A helical minibinder against a Chloroflexota N-acetyltransferase domain-containing protein

Target sequence: MKIELNLINESHVGEKYVDWLNDYDVVRYTEQRFTHHKESEIKSYVKHILSSESEFLYGIFHEGIHIGNIKIGPINTQHQVADIGYIIGEKTYWGKGVMTEAIRIASGYCKEIYKLKKITAGVYENNKASIKELQNNGFKQEGILRSQVDFEGDRINVLLFGKLL

Starting binder sequence: GIPAMEAELARLQARWQELLVPQKPRADELHRIAKGRGYSKRETKDFLEADPELMPIVDKVVAVKEKIAALQVEIFRLRRQ

This is the structural model for those sequences.
Amino acid sequence: MKIELNLINESHVGEKYVDWLNDYDVVRYTEQRFTHHKESEIKSYVKHILSSESEFLYGIFHEGIHIGNIKIGPINTQHQVADIGYIIGEKTYWGKGVMTEAIRIASGYCKEIYKLKKITAGVYENNKASIKELQNNGFKQEGILRSQVDFEGDRINVLLFGKLL
Amino acid sequence: GIPAMEAELARLQARWQELLVPQKPRADELHRIAKGRGYSKRETKDFLEADPELMPIVDKVVAVKEKIAALQVEIFRLRRQ
């Protein structure tokens, strides 16, 4: 499946994007699950990231359709390292290798555009799909934050992954 | 071709810095005020974005960054062909 990553702006914040962030299934493994999200707040967030020197919010697109996001940064310019975070909001695109491909493209941007030496991602230990997507992209587990989060009433670990570029 | 695109990218990056660098003293001042008032991250962002001195520049900075990103992505894609 051919996907593209393009920087998003406020015009990409429509009913679909708002619905993604308010859909528990979509945000279940993220800190976004704790908040009801208004369109104006999301637009403000997107504009804030656009004005940042060190943060880059990419939309994941298939045939021009905005289906998810992947964020790079903040970039640490002293060490050339950044964290990444991602979601696929359109559930019909789940289980089709879309996020594996999005992470691959984003890794290329991190290496070639942003000249990073390393990228990292933290993932809830029970988010098996995300762990697999990272592993498919050559990320290695580097640590465990023990009992880091309350997930639906249970204490769970956060796994720390890294990929050398 | 790619050399012309890289020249345009450098011009846009210079323009972006021309917009940002003069605003840094004001932005730093506003961050200090927000910290002194105990503003959250969100309140700090709203405070800076509403500033009469910074507000007119934000849209210009955003527009230039969008052009930079689009050109960077296109160069990346062409190099992979």
């Amino acid at each position: 499946m051919k996907i593209e990553l393009n920087l998003i702006n406020e015009s990409h914040v429509g009913e679909k994007y708002v619905d993604w962030l308010n859909d528990y299934d979509v945000v279940r493994y993220t800190e976004q699950r704790f908040t009801h999200h208004k369109e104006s707040e999301i637009k403000s967030y997107v504009k804030h990231i656009l004005s940042s020197e060190s943060e880059f919010l990419y939309g994941i697109f298939h045939e021009g359709i905005h289906i998810g996001n992947i964020k790079i940064g903040p970039i640490n310019t002293q060490h050339q390292v950044a964290d990444i975070g991602y979601i696929i909001g359109e559930k019909t695109y789940w289980g089709k290798g879309v996020m594996t491909e999005a992470i691959r493209i984003a890794s290329g941007y991190c290496k070639e555009i942003y000249k990073l030496k390393k990228i990292t991602a933290g993932v809830y230990e029970n988010n098996k799909a995300s762990i697999k997507e990272l592993q498919n992209n050559g990320f290695k587990q580097e640590g465990i934050l023990r009992s880091q989060v309350d997930f639906e009433g249970d204490r769970i670990n956060v796994l720390l992954f890294g990929k050398l570029l | 071709g790619i050399p012309a695109m890289e020249a345009e990218l450098a011009r846009l990056q210079a323009r972006w810095q021309e917009l940002l660098v003069p605003q840094k003293p004001r932005a730093d001042e506003l961050h200090r005020i927000a910290k002194g008032r105990g503003y959250s991250k969100r309140e700090t962002k709203d405070f800076l974005e509403a500033d009469p001195e910074l507000m007119p520049i934000v849209d210009k900075v955003v527009a230039v960054k969008e052009k930079i990103a689009a050109l960077q992505v296109e160069i990346f894609r062409l190099r992979r062909q």

The site combined a largely hydrophobic patch of the target, including L7, L50, F56, Y109 and I113, with a loop around S52 and E53. The binder laid its third helix along this surface, while its first two helices touched the edges. All structures and binding effects described here were computed, and none was measured. Each variant was compared with the parent sequence, meaning the best design up to that point.

The first variant, Q13E with R80N, scored level with the parent sequence. Binder position 13 made no lasting contact in either form. N80, near the end of the third helix, gained a hydrogen bond to target E112, while binder K65 lost contact with target L7. Neither substitution was kept.

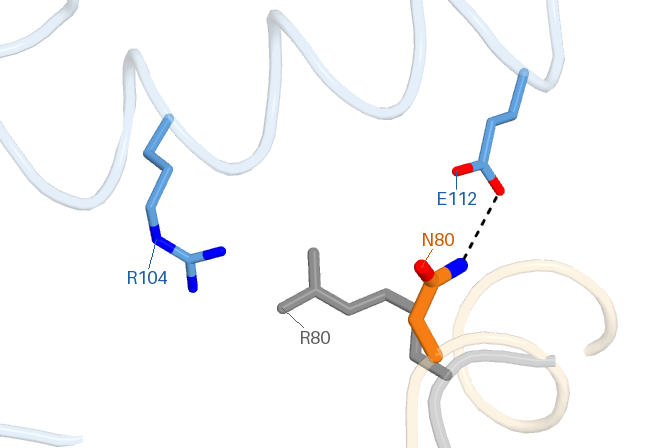
R80N near target R104 and E112, with the old side chain in gray, the new one in orange and target residues in blue. Here and below, any dashes link polar atoms that lie close in one sampled model; the text goes by what most predictions agree on, which may be fewer bonds.

E49V, K65Y and R77I together were predicted to destabilize the complex severely, and no reliable binding mode emerged. Binder E49 and R77 had only grazed the target. K65, however, had lain against target L7, L50 and F56 and donated hydrogen bonds to the backbone of I49, L50, S52 and E55. Tyrosine cannot reproduce that arrangement, making K65Y the likeliest cause.

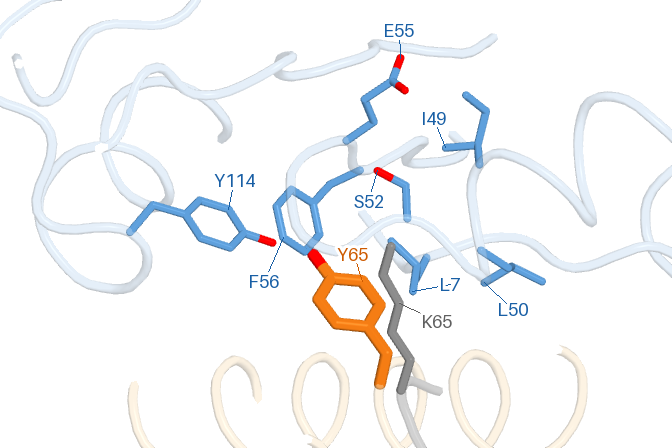
K65Y overlaid on the parent's pose, with target L7, I49, L50, S52, E55 and F56.

A variant with Q17M, K24M and F76L scored far below the parent sequence and could not be placed with confidence. Binder Q17 and K24 had made little or no contact, whereas F76 had covered target G108, Y109 and E112. Glycine leaves a helix surface open to a flat ring, which leucine may have replaced poorly, although the methionines could also have contributed.

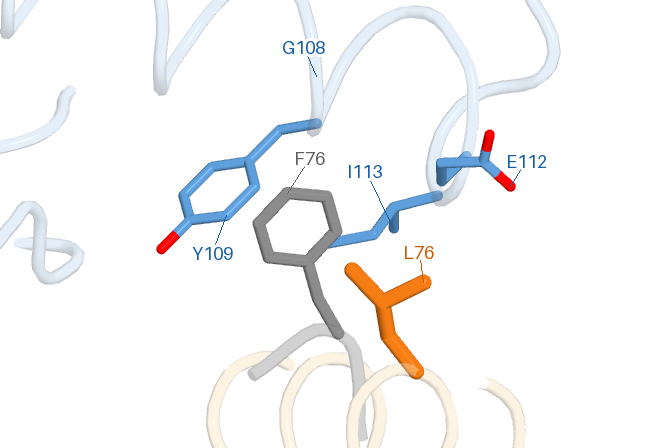
F76L beside target G108, Y109, E112 and I113.

Pairing E49T with V62Q was predicted to destabilize the complex. Like the valine, Q62 rested on target L50 and S51, and it added hydrogen bonds to S51 and the K47 backbone. But T49 lost the glutamate's faint contact with target H48, and binder L20 left target E53. Perhaps the new bonds did not repay the cost of taking a polar amide out of water.

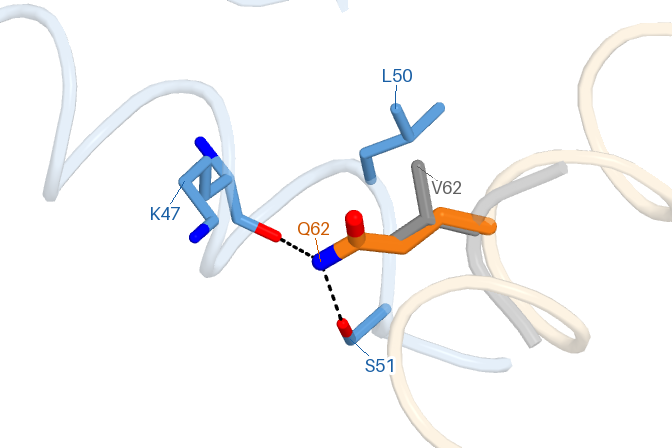
V62Q with target K47, L50 and S51.

V21P with A69V was predicted to stabilize the complex, and this variant became the parent sequence. Binder position 21 stayed clear of the target. A69 had reached only target L7, but V69 also met F56 and Y58, suggesting that its extra methyl groups filled a hydrophobic hollow. Elsewhere, binder Q23 and V61 engaged target S51, and binder E49 hydrogen-bonded to target S44, while binder K45, K65 and E66 lost some packing. The proline may have shared in these adjustments.

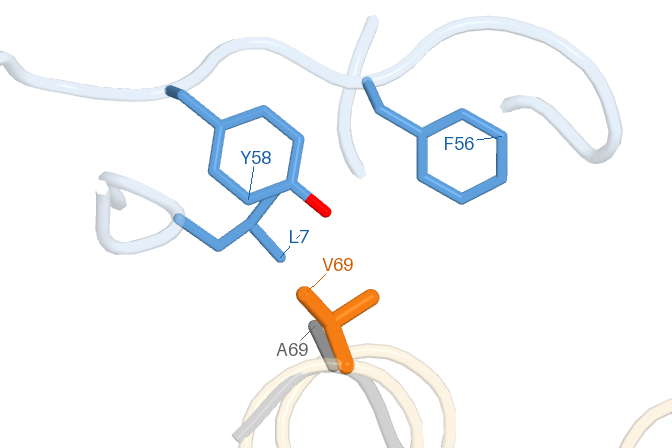
A69V with target L7, F56 and Y58.

K24R and E29K left the predicted stability essentially unchanged and were not retained. Both original residues, in the binder's first helix, lacked lasting contacts, and afterwards R24 merely brushed target E53. Even the charge reversal seemed to matter little away from the interface.

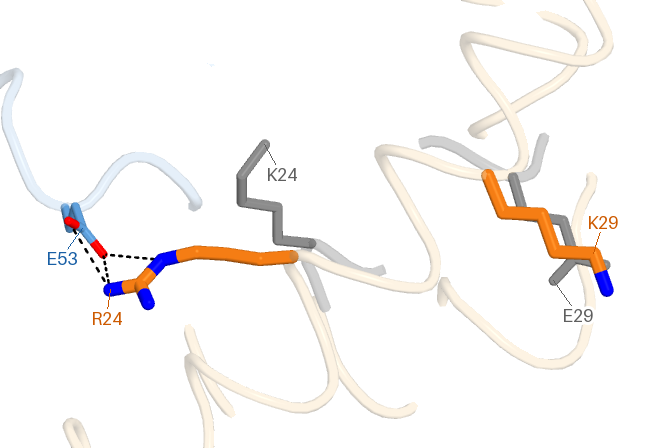
K24R and E29K, shown with target E53.

The combination of V69F and Q72M scored far below the parent sequence. M72 lay against target I113 as the glutamine had. F69 kept target F56 but exchanged L7 and Y58 for I113 and Y114. The binder shifted, and its Q23 and V61 lost target S51. The ring was probably too large for the space that valine had occupied.

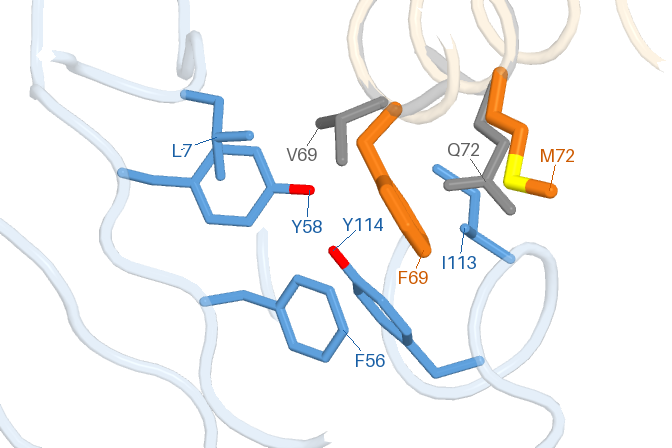
V69F and Q72M among target L7, F56, Y58, I113 and Y114.

With K45L and D59A, the design scored about the same as the parent sequence, which stayed in place. Binder K45 had only skimmed target S44, whereas L45 leaned on target H48, and binder R42 gained packing against target E41. A59 gave up the aspartate's salt bridge to target K47. Either that bridge was worth little, as is common for exposed ion pairs, or the new packing offset its loss.

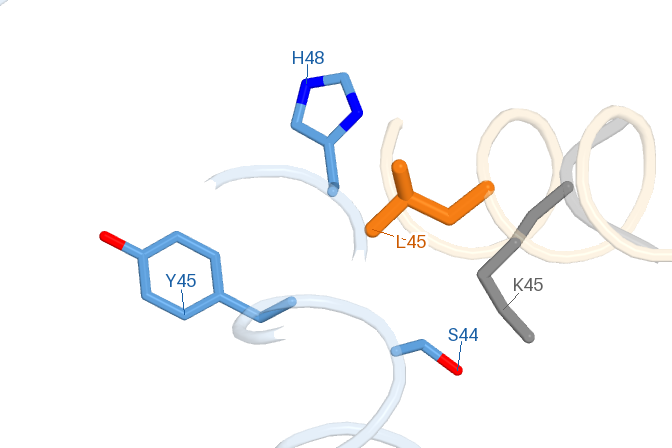
K45L near target S44, Y45 and H48.

V61Y with K65L was predicted to destabilize the complex greatly, leaving no dependable pose. Binder V61 had sat against target S51, where tyrosine might have been crowded. Leucine at 65 could offer a hydrophobic surface to target L50 and F56, but its side chain had nothing to donate to the loop's backbone carbonyls.

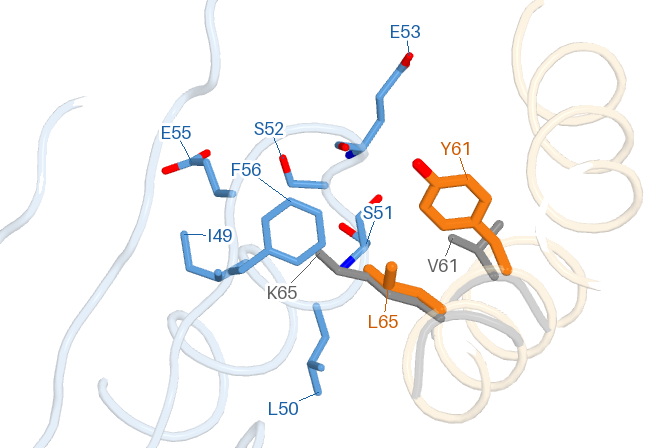
K65L and V61Y overlaid on the parent's pose, with target I49, L50, S51, S52, E53, E55 and F56.

K65M and R77S also scored far below the parent sequence, with no trustworthy placement. Methionine resembles lysine in length and flexibility but lacks the ammonium group that had bonded to the target backbone. In this parent, binder R77 lay against target E4 and hydrogen-bonded to N6 and the L5 backbone, likely beyond serine's reach. Either loss could have mattered.

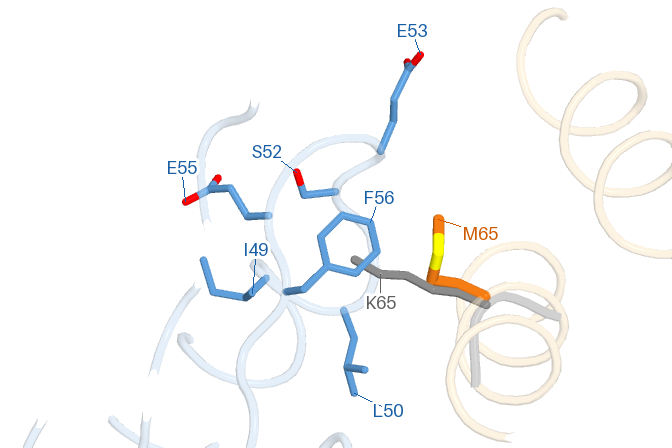
K65M overlaid on the parent's pose, with target I49, L50, S52, E53, E55 and F56.

For E49L with F76Y, no appreciable change in stability was predicted, and the pair was not adopted. Binder L49 replaced a hydrogen bond to target S44 with packing. Y76 still covered target G108, Y109 and E112, though no longer I113. Binder R42 and K45 gained packing as Q23 and V61 lost target S51. Tyrosine's tolerance here fitted the idea that this surface suited an aromatic ring.

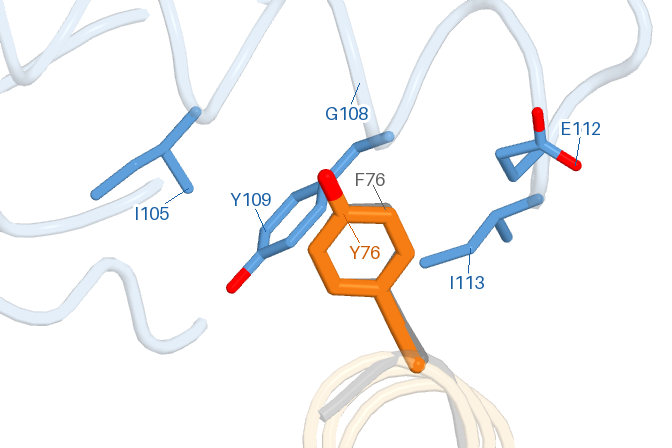
F76Y with target I105, G108, Y109, E112 and I113.

Introducing L20T, K65R and E66N was predicted to destabilize the complex sharply, and the binder's position became uncertain. Binder L20 had touched target E53, and binder E66 had hydrogen-bonded to target N9. Arginine preserved the charge at 65, but its broad, flat tip may not have fitted among carbonyls that surrounded lysine's compact one. The accompanying substitutions left that unproven.

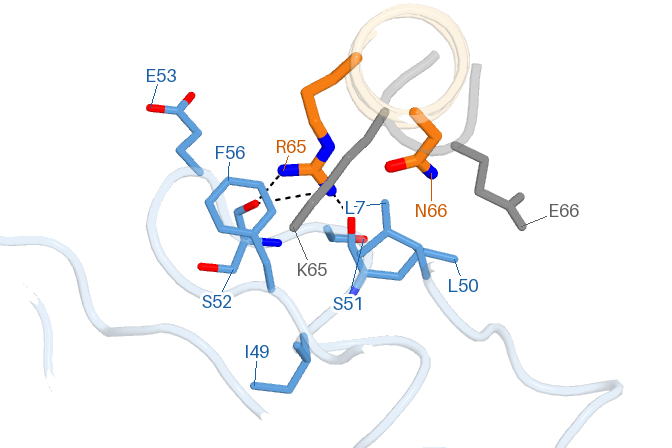
K65R and E66N with target L7, I49, L50, S51, S52, E53 and F56.

K45Q, V69L and Q72F scored far below the parent sequence, again without a credible pose. Binder K45 had been marginal, but V69 had nestled against target L7, F56 and Y58, with binder Q72 nearby on target I113. Enlarging both side chains plausibly overfilled this stretch, in keeping with the earlier phenylalanine at 69.

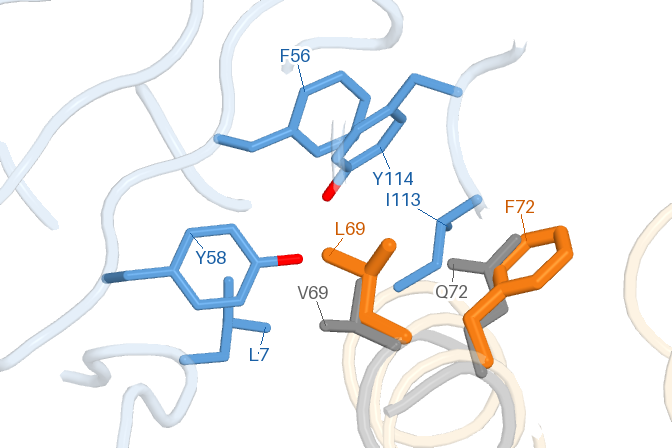
V69L and Q72F with target L7, F56, Y58, I113 and Y114.

R42K with I68V scored above the parent sequence and replaced it. In the binder's second helix, R42 had formed a salt bridge with target E41, which K42 scarcely reached. Position 68 had no persistent contact before or after. Binder W16 did gain packing on target F56, possibly because the smaller valine let the helices settle differently, but that link was speculative.

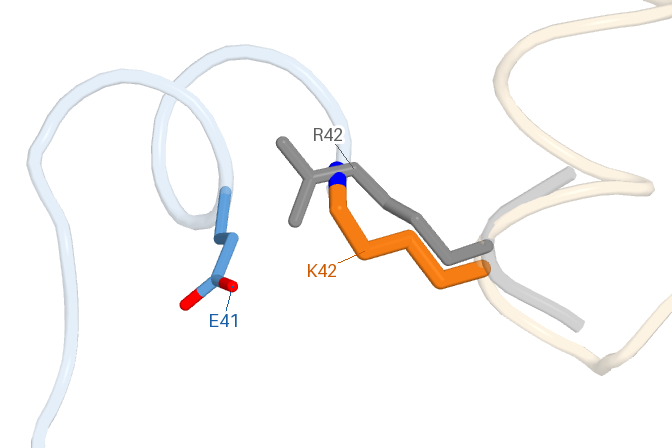
R42K beside target E41.

Q13E, P25V and Q81S were together predicted to stabilize the complex, and all were carried into the parent sequence. None of these binder positions held a contact before or after, and binder V62 lost its packing on target S51. The contacts did not explain the gain.

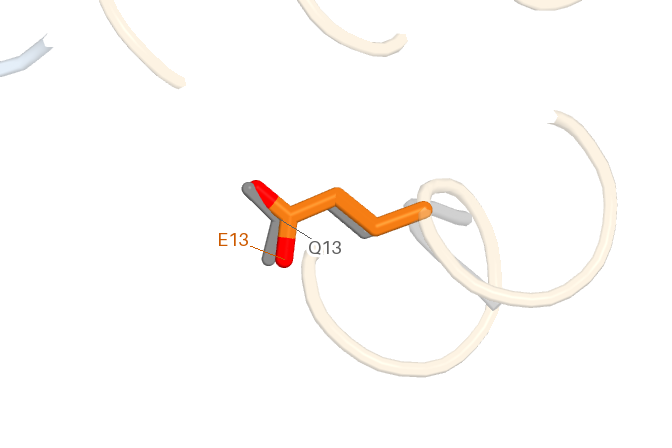
Q13E, with no target residue close enough to be drawn.

The variant carrying Q17E, Q23K and Q72E scored below the parent sequence. Binder E17 lost a slight contact with target E53, K23 kept the hydrogen bond to the target S51 backbone, and E72 stayed on target I113. Binder V62 regained target S51. With contacts so similar, charge was a plausible cause, since the new glutamates lay near the target's acidic E53 and hydrophobic I113.

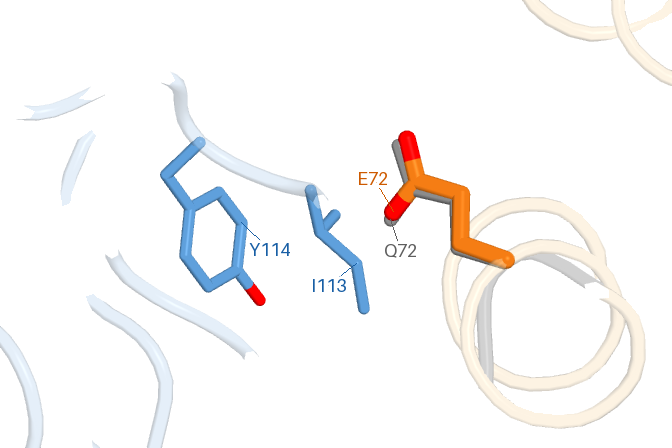
Q72E beside target I113 and Y114.

The best design overall therefore carried Q13E, V21P, P25V, R42K, I68V, A69V and Q81S. It scored far above the starting binder, with a confidently predicted interface.

Final binder sequence: GIPAMEAELARLEARWQELLPPQKVRADELHRIAKGRGYSKKETKDFLEADPELMPIVDKVVAVKEKVVALQVEIFRLRRS

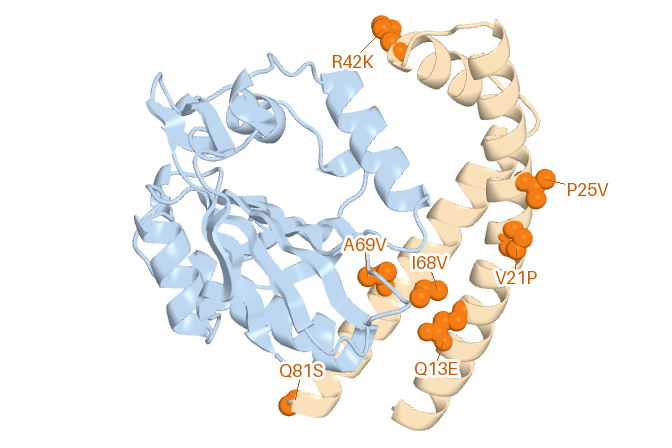
The final complex, with the target in pale blue, the binder in pale orange and side chains differing from the start as orange spheres.

The predictions favored a binder anchored by its third helix. They called for lysine at 65, bonding to the target backbone from I49 to E55, valine at 69 against target L7, F56 and Y58, and phenylalanine or tyrosine at 76 over target G108 and Y109. Around that core, the favored design kept small hydrophobic side chains at 61, 62 and 73, a neutral glutamine at 72, and hydrogen-bonding E66 and R77. Binder W16, L20 and Q23 flanked the target loop, while the peripheral salt bridges appeared dispensable. Because substitutions always came in groups, these assignments remained inferences. The changes to avoid, by these predictions, were replacing K65, enlarging 69 beyond valine and, less certainly, losing the ring at 76, making 62 polar or adding negative charge near target E53 and I113.